# Nanobody variants against a Roseobacteraceae monooxygenase

An arginine projecting from a helix of the target, a Roseobacteraceae monooxygenase, met both loop and framework residues of the starting nanobody. All structures, and all judgments of whether a change strengthened, weakened or preserved binding, were computed rather than measured.

Target sequence: MITEIVTFKVPRTMPREAVLEAFEDSAAAWRAHPKLRRKAYLFDAEAGIAGGVYSWDSIADAKAAHGEDFLARVERVFGSRPTFQYFETPLIVENARDAG

Starting nanobody: EVQLVESGGGVVQPGGSLRLSCAASGFTISKRYMYWYRQAAGIERELIAAIGKGGYTSYVDSVKGRFTISRDNSENTMYLQMNSLRAEDTGLYYCATDKDPNSISGELYWGQGTLVTVSS

Computed backbone of the complex, before any changes:
Amino acid sequence: MITEIVTFKVPRTMPREAVLEAFEDSAAAWRAHPKLRRKAYLFDAEAGIAGGVYSWDSIADAKAAHGEDFLARVERVFGSRPTFQYFETPLIVENARDAG
Amino acid sequence: EVQLVESGGGVVQPGGSLRLSCAASGFTISKRYMYWYRQAAGIERELIAAIGKGGYTSYVDSVKGRFTISRDNSENTMYLQMNSLRAEDTGLYYCATDKDPNSISGELYWGQGTLVTVSS
């Protein structure tokens, strides 16, 4: 299990609704992605940072999903190139109420 | 069938103005991100302006304050107003949109381009 953290700058002039619209545009593709286990979208409007936290089986799957086409799309929509951090995920705690 | 047709290019002196048009068919421009790119001779195409579904606009630094992207949804047409033109603005100007607005593939549809020449 690999956790991938992707972050990128968002222009301070970009309104929240425009950021959320861009997130929703990508959500259908991520829901249908055969290798992605989970994605949480991130947004800090005050700092002007957006991104995502992704759960994958392998770093190879993560890198394949985040190739040059993905980078170009982020740059077109948000005006910056993303940065990536990768962590092995040896332990996950999931509380019973959300696992239901 | 998606089509993008640019027009409005021409020859203009430095300091002059041009307005480019991008007539779209096969999709509704207000439901897509729309982009302007330009390509100088021997250089790869560069993104210069974008307009989002809600009308949010963005520009690269080299054109900020001189160029304005806009659209007329009733005409399904995007525009680029170019003011204070410089010799370095010479190039082929393309409009573009995402092939699938809900895909992460990043592929674009392109117009054929319209030539802008800024020379004295």

Numbering was sequential along each chain, without an antibody scheme. The arginine, target Arg76, contacted binder Tyr35 in the first binding loop (CDR1), Leu47 in the framework, and Asp98, Gly106 and Leu108 in CDR3. Every change below was made in the binder, with the starting design as the first running best.

## Serine at 53, proline at 104

When serine in place of Lys53 and proline in place of Ile104 were modeled, the complex was destabilized. In CDR2, Lys53 had lain against target Glu21 and formed a salt bridge with Asp25, while Ile104 in CDR3 had rested on target Ala29 and Trp30. The variant could not be placed reliably, so its contacts were unknown, and it was dropped.

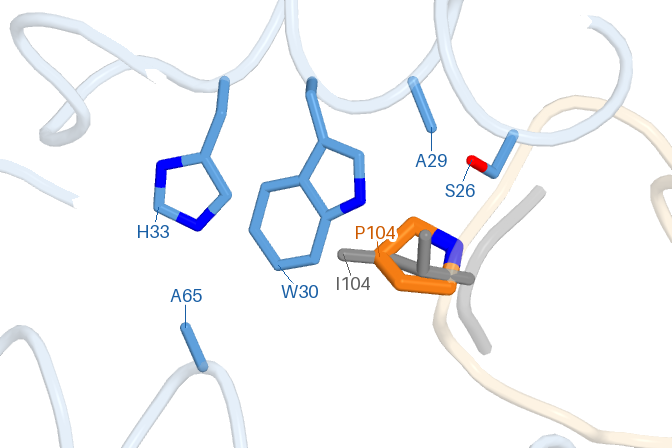
Proline (orange) in place of binder Ile104 (gray), with target residues including Ala29 and Trp30 in blue. The close-ups each come from a single predicted structure, whose polar contacts are dashed; the text goes by what most predictions agree on, which may be fewer bonds.

## Histidine at 54, arginine at 105

With histidine in place of Gly54 and arginine in place of Ser105, predicted affinity was about the same. Gly54 had grazed target Glu21, whereas histidine hydrogen-bonded to it and also reached Glu17 and Ala18. Position 105 stayed peripheral, brushing target Asp69 and now Arg73. The added contacts brought no net gain, and neither change was kept.

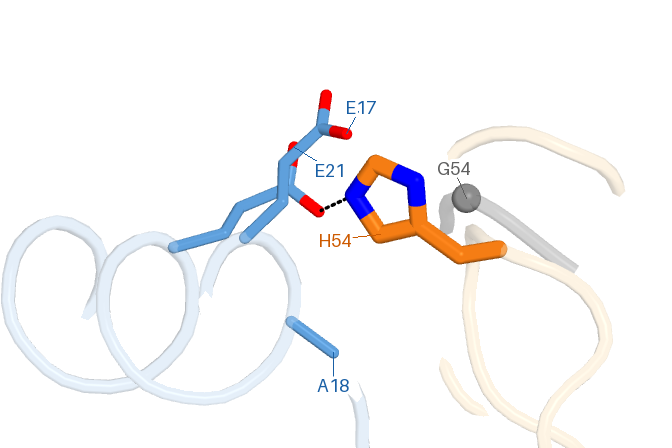
Histidine in place of Gly54, with target Glu17, Ala18 and Glu21.

## Phenylalanine at 56, alanine at 106

Phenylalanine in place of Tyr56, together with alanine in place of Gly106, neither helped nor hurt computed binding. Without its hydroxyl, the CDR2 ring lost a hydrogen bond to target Thr13 but still covered Thr13, Met14 and Pro15, and added Pro11. Ala106 kept the backbone hydrogen bond to target Arg76 and met Asp69. The running best stood.

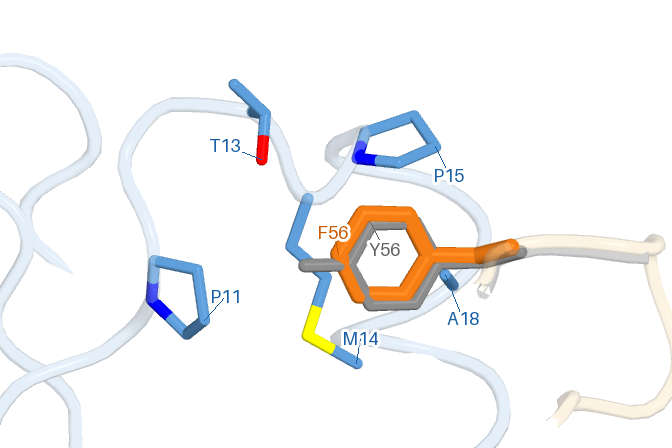
Phenylalanine in place of Tyr56, with target Pro11, Thr13, Met14 and Pro15.

## Asparagine at 52, leucine at 104

Modeling asparagine in place of Gly52 and leucine in place of Ile104 gave a more stable complex. Asn52 lightly touched target Ala18 and Glu21, where glycine had made no lasting contact. Leucine, like isoleucine, sat against target Ala29 and Trp30, and binder Tyr33 gained a hydrogen bond to target Asp25. Neither change could be credited alone, and both entered the running best.

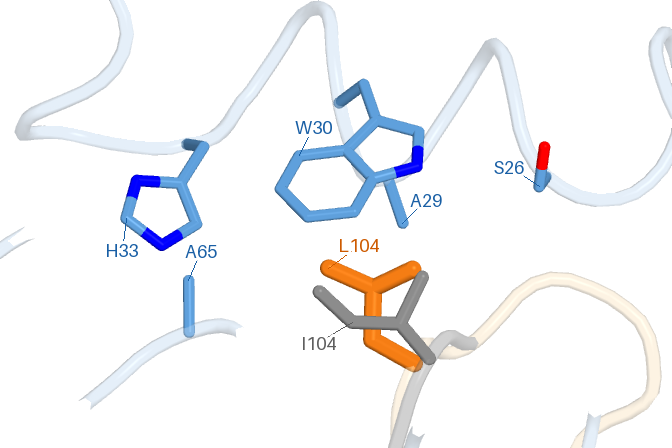
Leucine in place of Ile104, with target Ala29, Trp30 and His33.

## Histidine at 56, serine at 102

Predicted affinity was lower with histidine in place of Tyr56 and serine in place of Asn102. His56 retained the contacts with target Met14 and Pro15 and hydrogen-bonded to the Thr13 backbone. Ser102, like asparagine, only skimmed target Asp25 and Ala29. A smaller, more polar ring may have suited the methionine and proline less well. The pair was discarded.

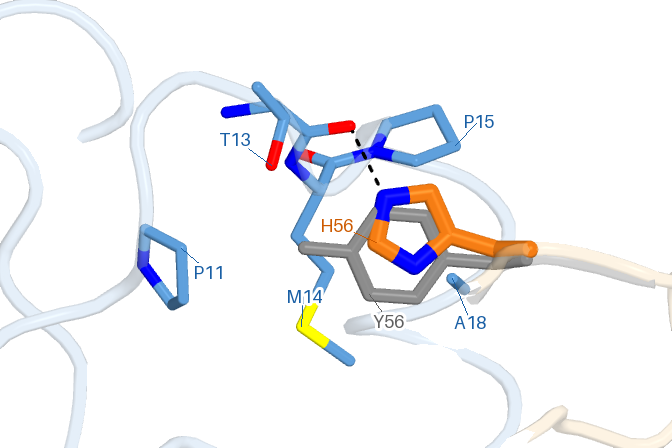
Histidine in place of Tyr56, with target Thr13, Met14 and Pro15.

## Serine at 53, proline in place of Leu104

Serine in place of Lys53 and proline in place of Leu104 severely hurt computed binding. No dependable structure emerged, and the variant was rejected. Serine could not have supplied lysine's charge to target Asp25, and proline may have distorted the loop that held leucine against target Ala29 and Trp30.

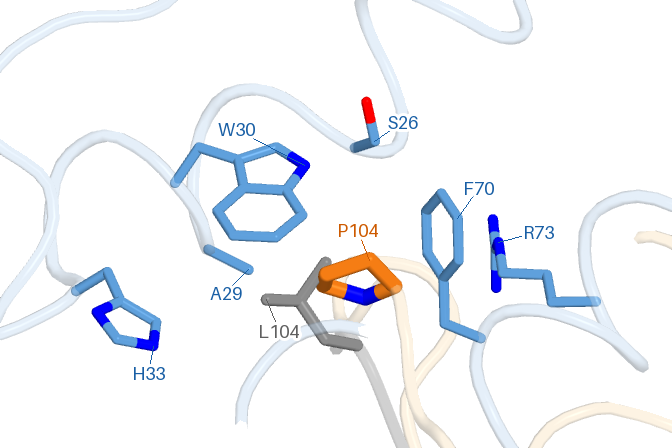
Proline in place of Leu104, with target Ala29, Trp30 and Arg73.

## Tryptophan at 35 and 108

When tryptophan was modeled in place of both Tyr35 and Leu108, the complex was greatly destabilized. Tyr35 had pressed against target Arg76, and Leu108 had grazed it. Two bulky rings may have crowded the arginine, but the variant's position was too uncertain to confirm this. Neither was retained.

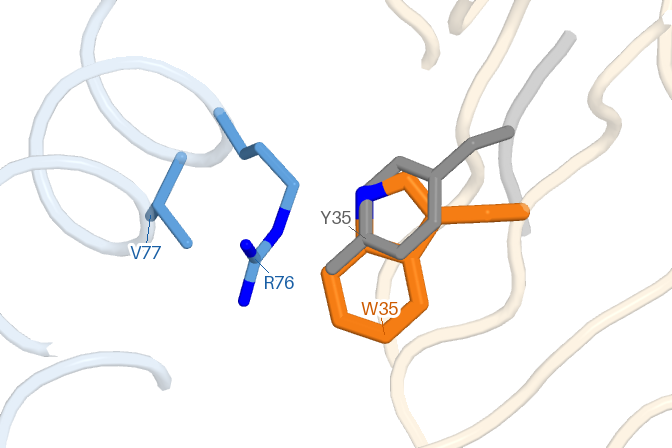
Tryptophan in place of Tyr35, with target Arg76 and Val77.

## Glycine at 33

With glycine in place of Tyr33, predicted affinity fell. The CDR1 tyrosine had hydrogen-bonded to target Asp25 and leaned on Val77, whereas glycine held no stable contact. This single change suggested that a side chain spanning the acid and the nonpolar valine mattered, and tyrosine stayed.

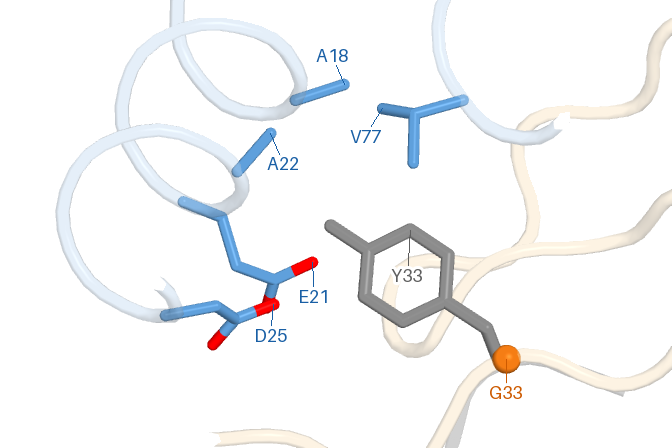
Glycine in place of Tyr33, with target Glu21, Asp25 and Val77.

## Serine at 56

Serine in place of Tyr56 hurt computed binding. The ring had covered target Met14 and Pro15, which the short serine scarcely reached, so lost nonpolar contact was the likely cause. New contacts from binder Tyr35 to target Arg76 and from binder Leu47 to target Glu75 did not compensate, and the change was dropped.

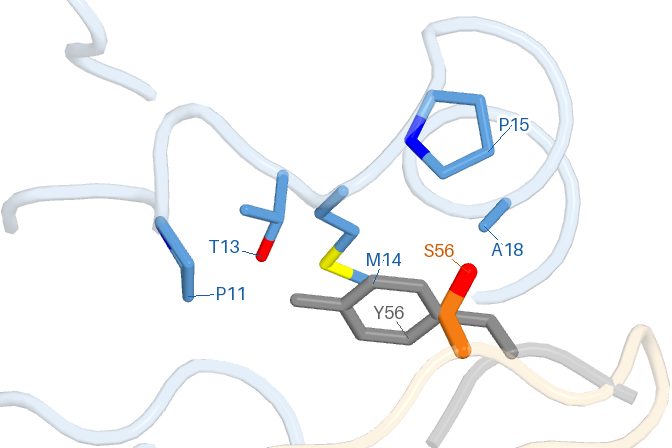
Serine in place of Tyr56, with target Met14, Pro15 and Ala18.

## Glutamine at 50, methionine at 104

The modeled complex was destabilized by glutamine in place of Ala50 and methionine in place of Leu104. Alanine had only brushed target Arg76, while glutamine hydrogen-bonded to the backbone of Arg76 and Val77. Methionine kept target Trp30 but traded Ala29 for Ser26, Phe70 and Arg73. These richer contacts did not explain the decline, and the running best was unchanged.

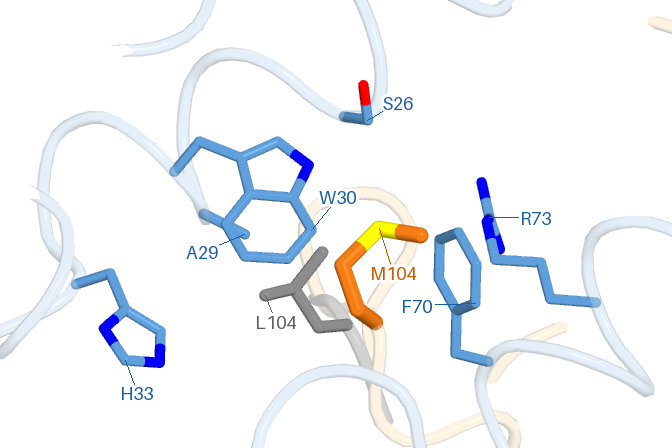
Methionine in place of Leu104, with target Ser26, Trp30, Phe70 and Arg73.

## Serine at 106

With serine in place of Gly106, predicted affinity rose. In the running best, glycine had made only glancing contact with target Asp69 and Arg76. Serine lay against Asp69, hydrogen-bonded to it and made a backbone hydrogen bond with Arg76, so its hydroxyl may have anchored CDR3. Hydrogen bonds also appeared from binder Tyr33 and Gly54 to target Glu21, and from framework Tyr37 to target Arg76. This variant became the running best.

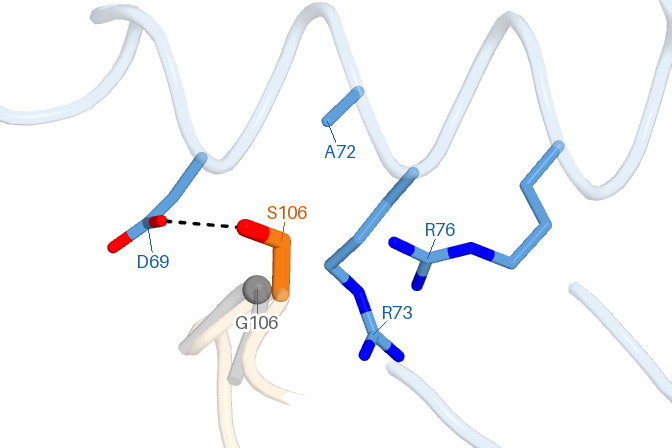
Serine in place of Gly106, with target Asp69, Arg73 and Arg76.

## Valine at 35, tryptophan at 104

Valine in place of Tyr35, combined with tryptophan in place of Leu104, weakened computed binding. Valine lost the contact with target Arg76, probably for lack of reach, while tryptophan kept target Ala29 and Trp30 and added His33. Binder Tyr33 also lost its hydrogen bonds to target Glu21 and Asp25. The variant was set aside.

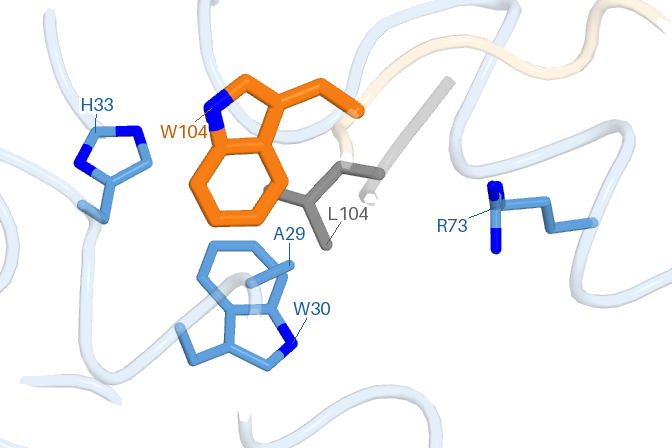
Tryptophan in place of Leu104, with target Ala29, Trp30 and His33.

## Serine at 52, isoleucine at 104

When serine in place of Asn52 and isoleucine in place of Leu104 were modeled, the complex was less stable. Asn52 had by then formed a hydrogen bond to target Glu21, which the shorter serine hardly touched. Isoleucine kept target Ala29 and Trp30 and added Ser26, but binder Tyr33 again lost both hydrogen bonds. The thinner polar network may have been responsible, and neither change was kept.

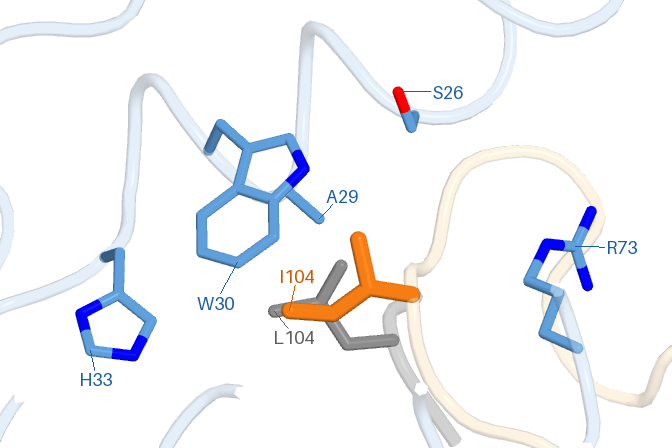
Isoleucine in place of Leu104, with target Ser26, Ala29 and Trp30.

## Glycine at 102 and 106

Predicted affinity dropped with glycine in place of both Asn102 and Ser106. Position 102 remained marginal near target Asp25 and Ala29. Gly106 gave up the hydrogen bonds to target Asp69 and Arg76, and binder Tyr37 lost its own to Arg76. This agreed with the earlier gain from serine alone, and the running best stood.

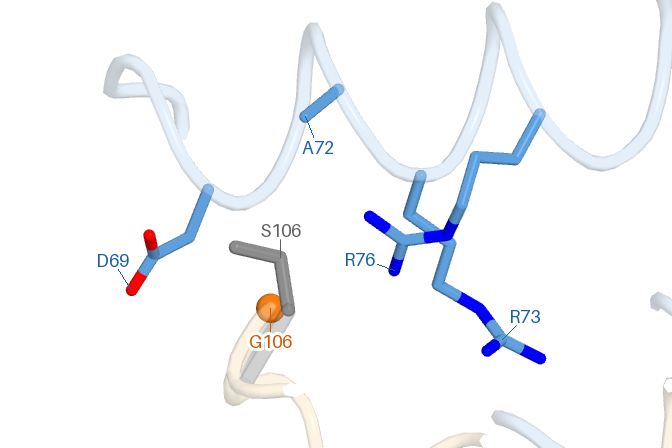
Glycine in place of Ser106, with target Asp69 and Arg76.

## Proline at 104, aspartate at 106

Proline in place of Leu104 and aspartate in place of Ser106 greatly hurt computed binding. Proline held target Ala29 but lost Trp30. Aspartate lacked serine's hydrogen bonds and sat against target Asp69, where like charges probably repelled. Binder hydrogen bonds to target Glu21 and Arg76 were lost elsewhere too, and the pair was rejected.

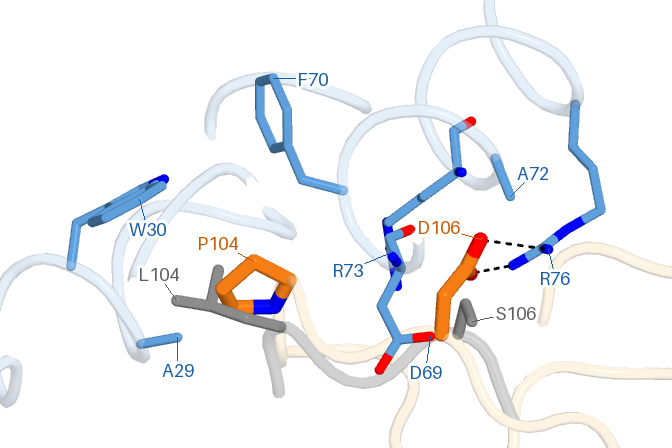
Aspartate in place of Ser106 and proline in place of Leu104, with target Ala29, Trp30 and Asp69.

## Phenylalanine at 35, isoleucine at 104

Modeling phenylalanine in place of Tyr35 and isoleucine in place of Leu104 sharply destabilized the complex. Phe35 still lay on target Arg76, and isoleucine still met target Ala29 and Trp30, along with Ser26. Binder Tyr37 lost its hydrogen bond to Arg76, but the contacts did not account for so large an effect. Both changes were dropped.

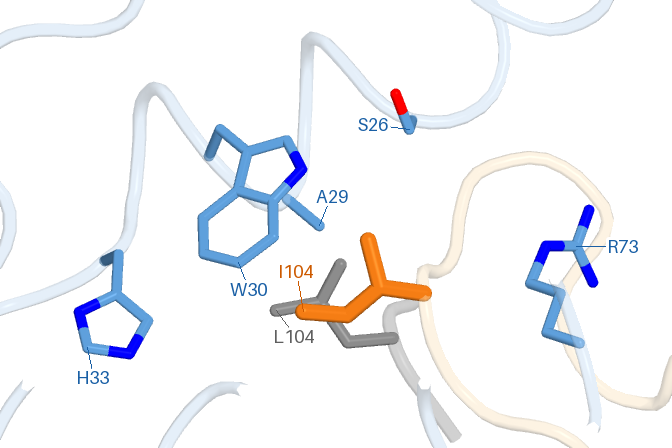
Isoleucine in place of Leu104, with target Ser26, Ala29 and Trp30.

## Arginine at 33, glycine at 100

With arginine in place of Tyr33 and glycine in place of Asp100, predicted affinity was higher. Arginine kept the contact with target Val77 and exchanged tyrosine's hydrogen bonds to Glu21 and Asp25 for a salt bridge with Asp25. Position 100 made no lasting contact in either form. Binder Lys53 gained a backbone hydrogen bond to target Glu21, while binder Asp98 lost its salt bridge with target Arg76. Both changes made the binder more positive, which may have suited the target's acidic helix, and both were carried forward.

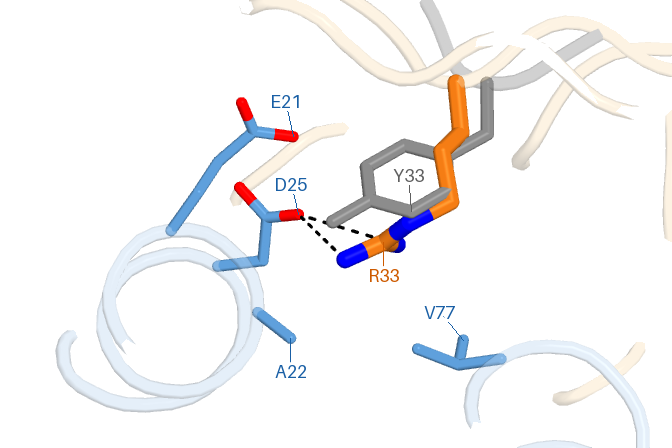
Arginine in place of Tyr33, with target Glu21, Asp25 and Val77.

## The resulting design and the target's preferences

The best design overall carried Arg33, Asn52, Gly100, Leu104 and Ser106. It was predicted to bind far better than the start, and its interface was modeled with confidence.

Final sequence: EVQLVESGGGVVQPGGSLRLSCAASGFTISKRRMYWYRQAAGIERELIAAINKGGYTSYVDSVKGRFTISRDNSENTMYLQMNSLRAEDTGLYYCATDKGPNSLSSELYWGQGTLVTVSS

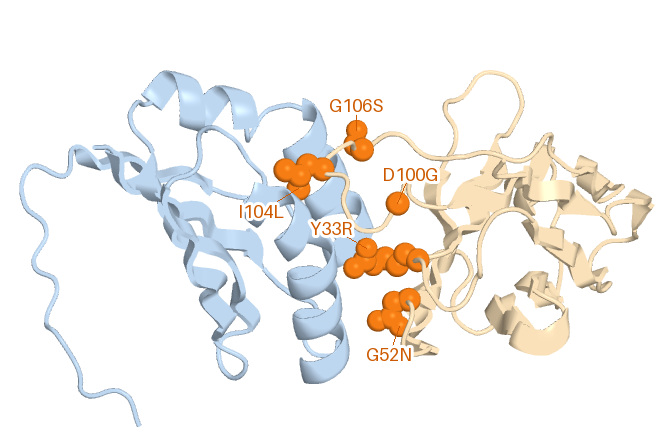
The whole final complex, with the target pale blue, the binder pale orange and side chains that differ from the start as orange spheres.

The predictions favored a binder that met target Glu21 and Asp25 with positive charges and hydrogen-bond donors, here Arg33, Asn52 and Lys53, with position 33 also long enough to reach target Val77. They favored a tyrosine or phenylalanine ring at binder position 56 over target Met14 and Pro15, leucine at 104 against target Ala29 and Trp30, and a small hydroxyl side chain at 106 beside target Asp69. Binder Tyr35, Tyr37, Leu47 and Leu108 gathered around target Arg76.

The predictions disfavored very short side chains at 33 and 56, and glycine relative to serine at 106. They also disfavored every variant that placed proline at 104, put aspartate at 106, or replaced Tyr35 or Lys53. Those cautions, like the preferences for Arg33, Asn52 and Leu104, rested on paired changes and were less certain for any one position. Additional contacts alone were no assurance of stronger predicted binding.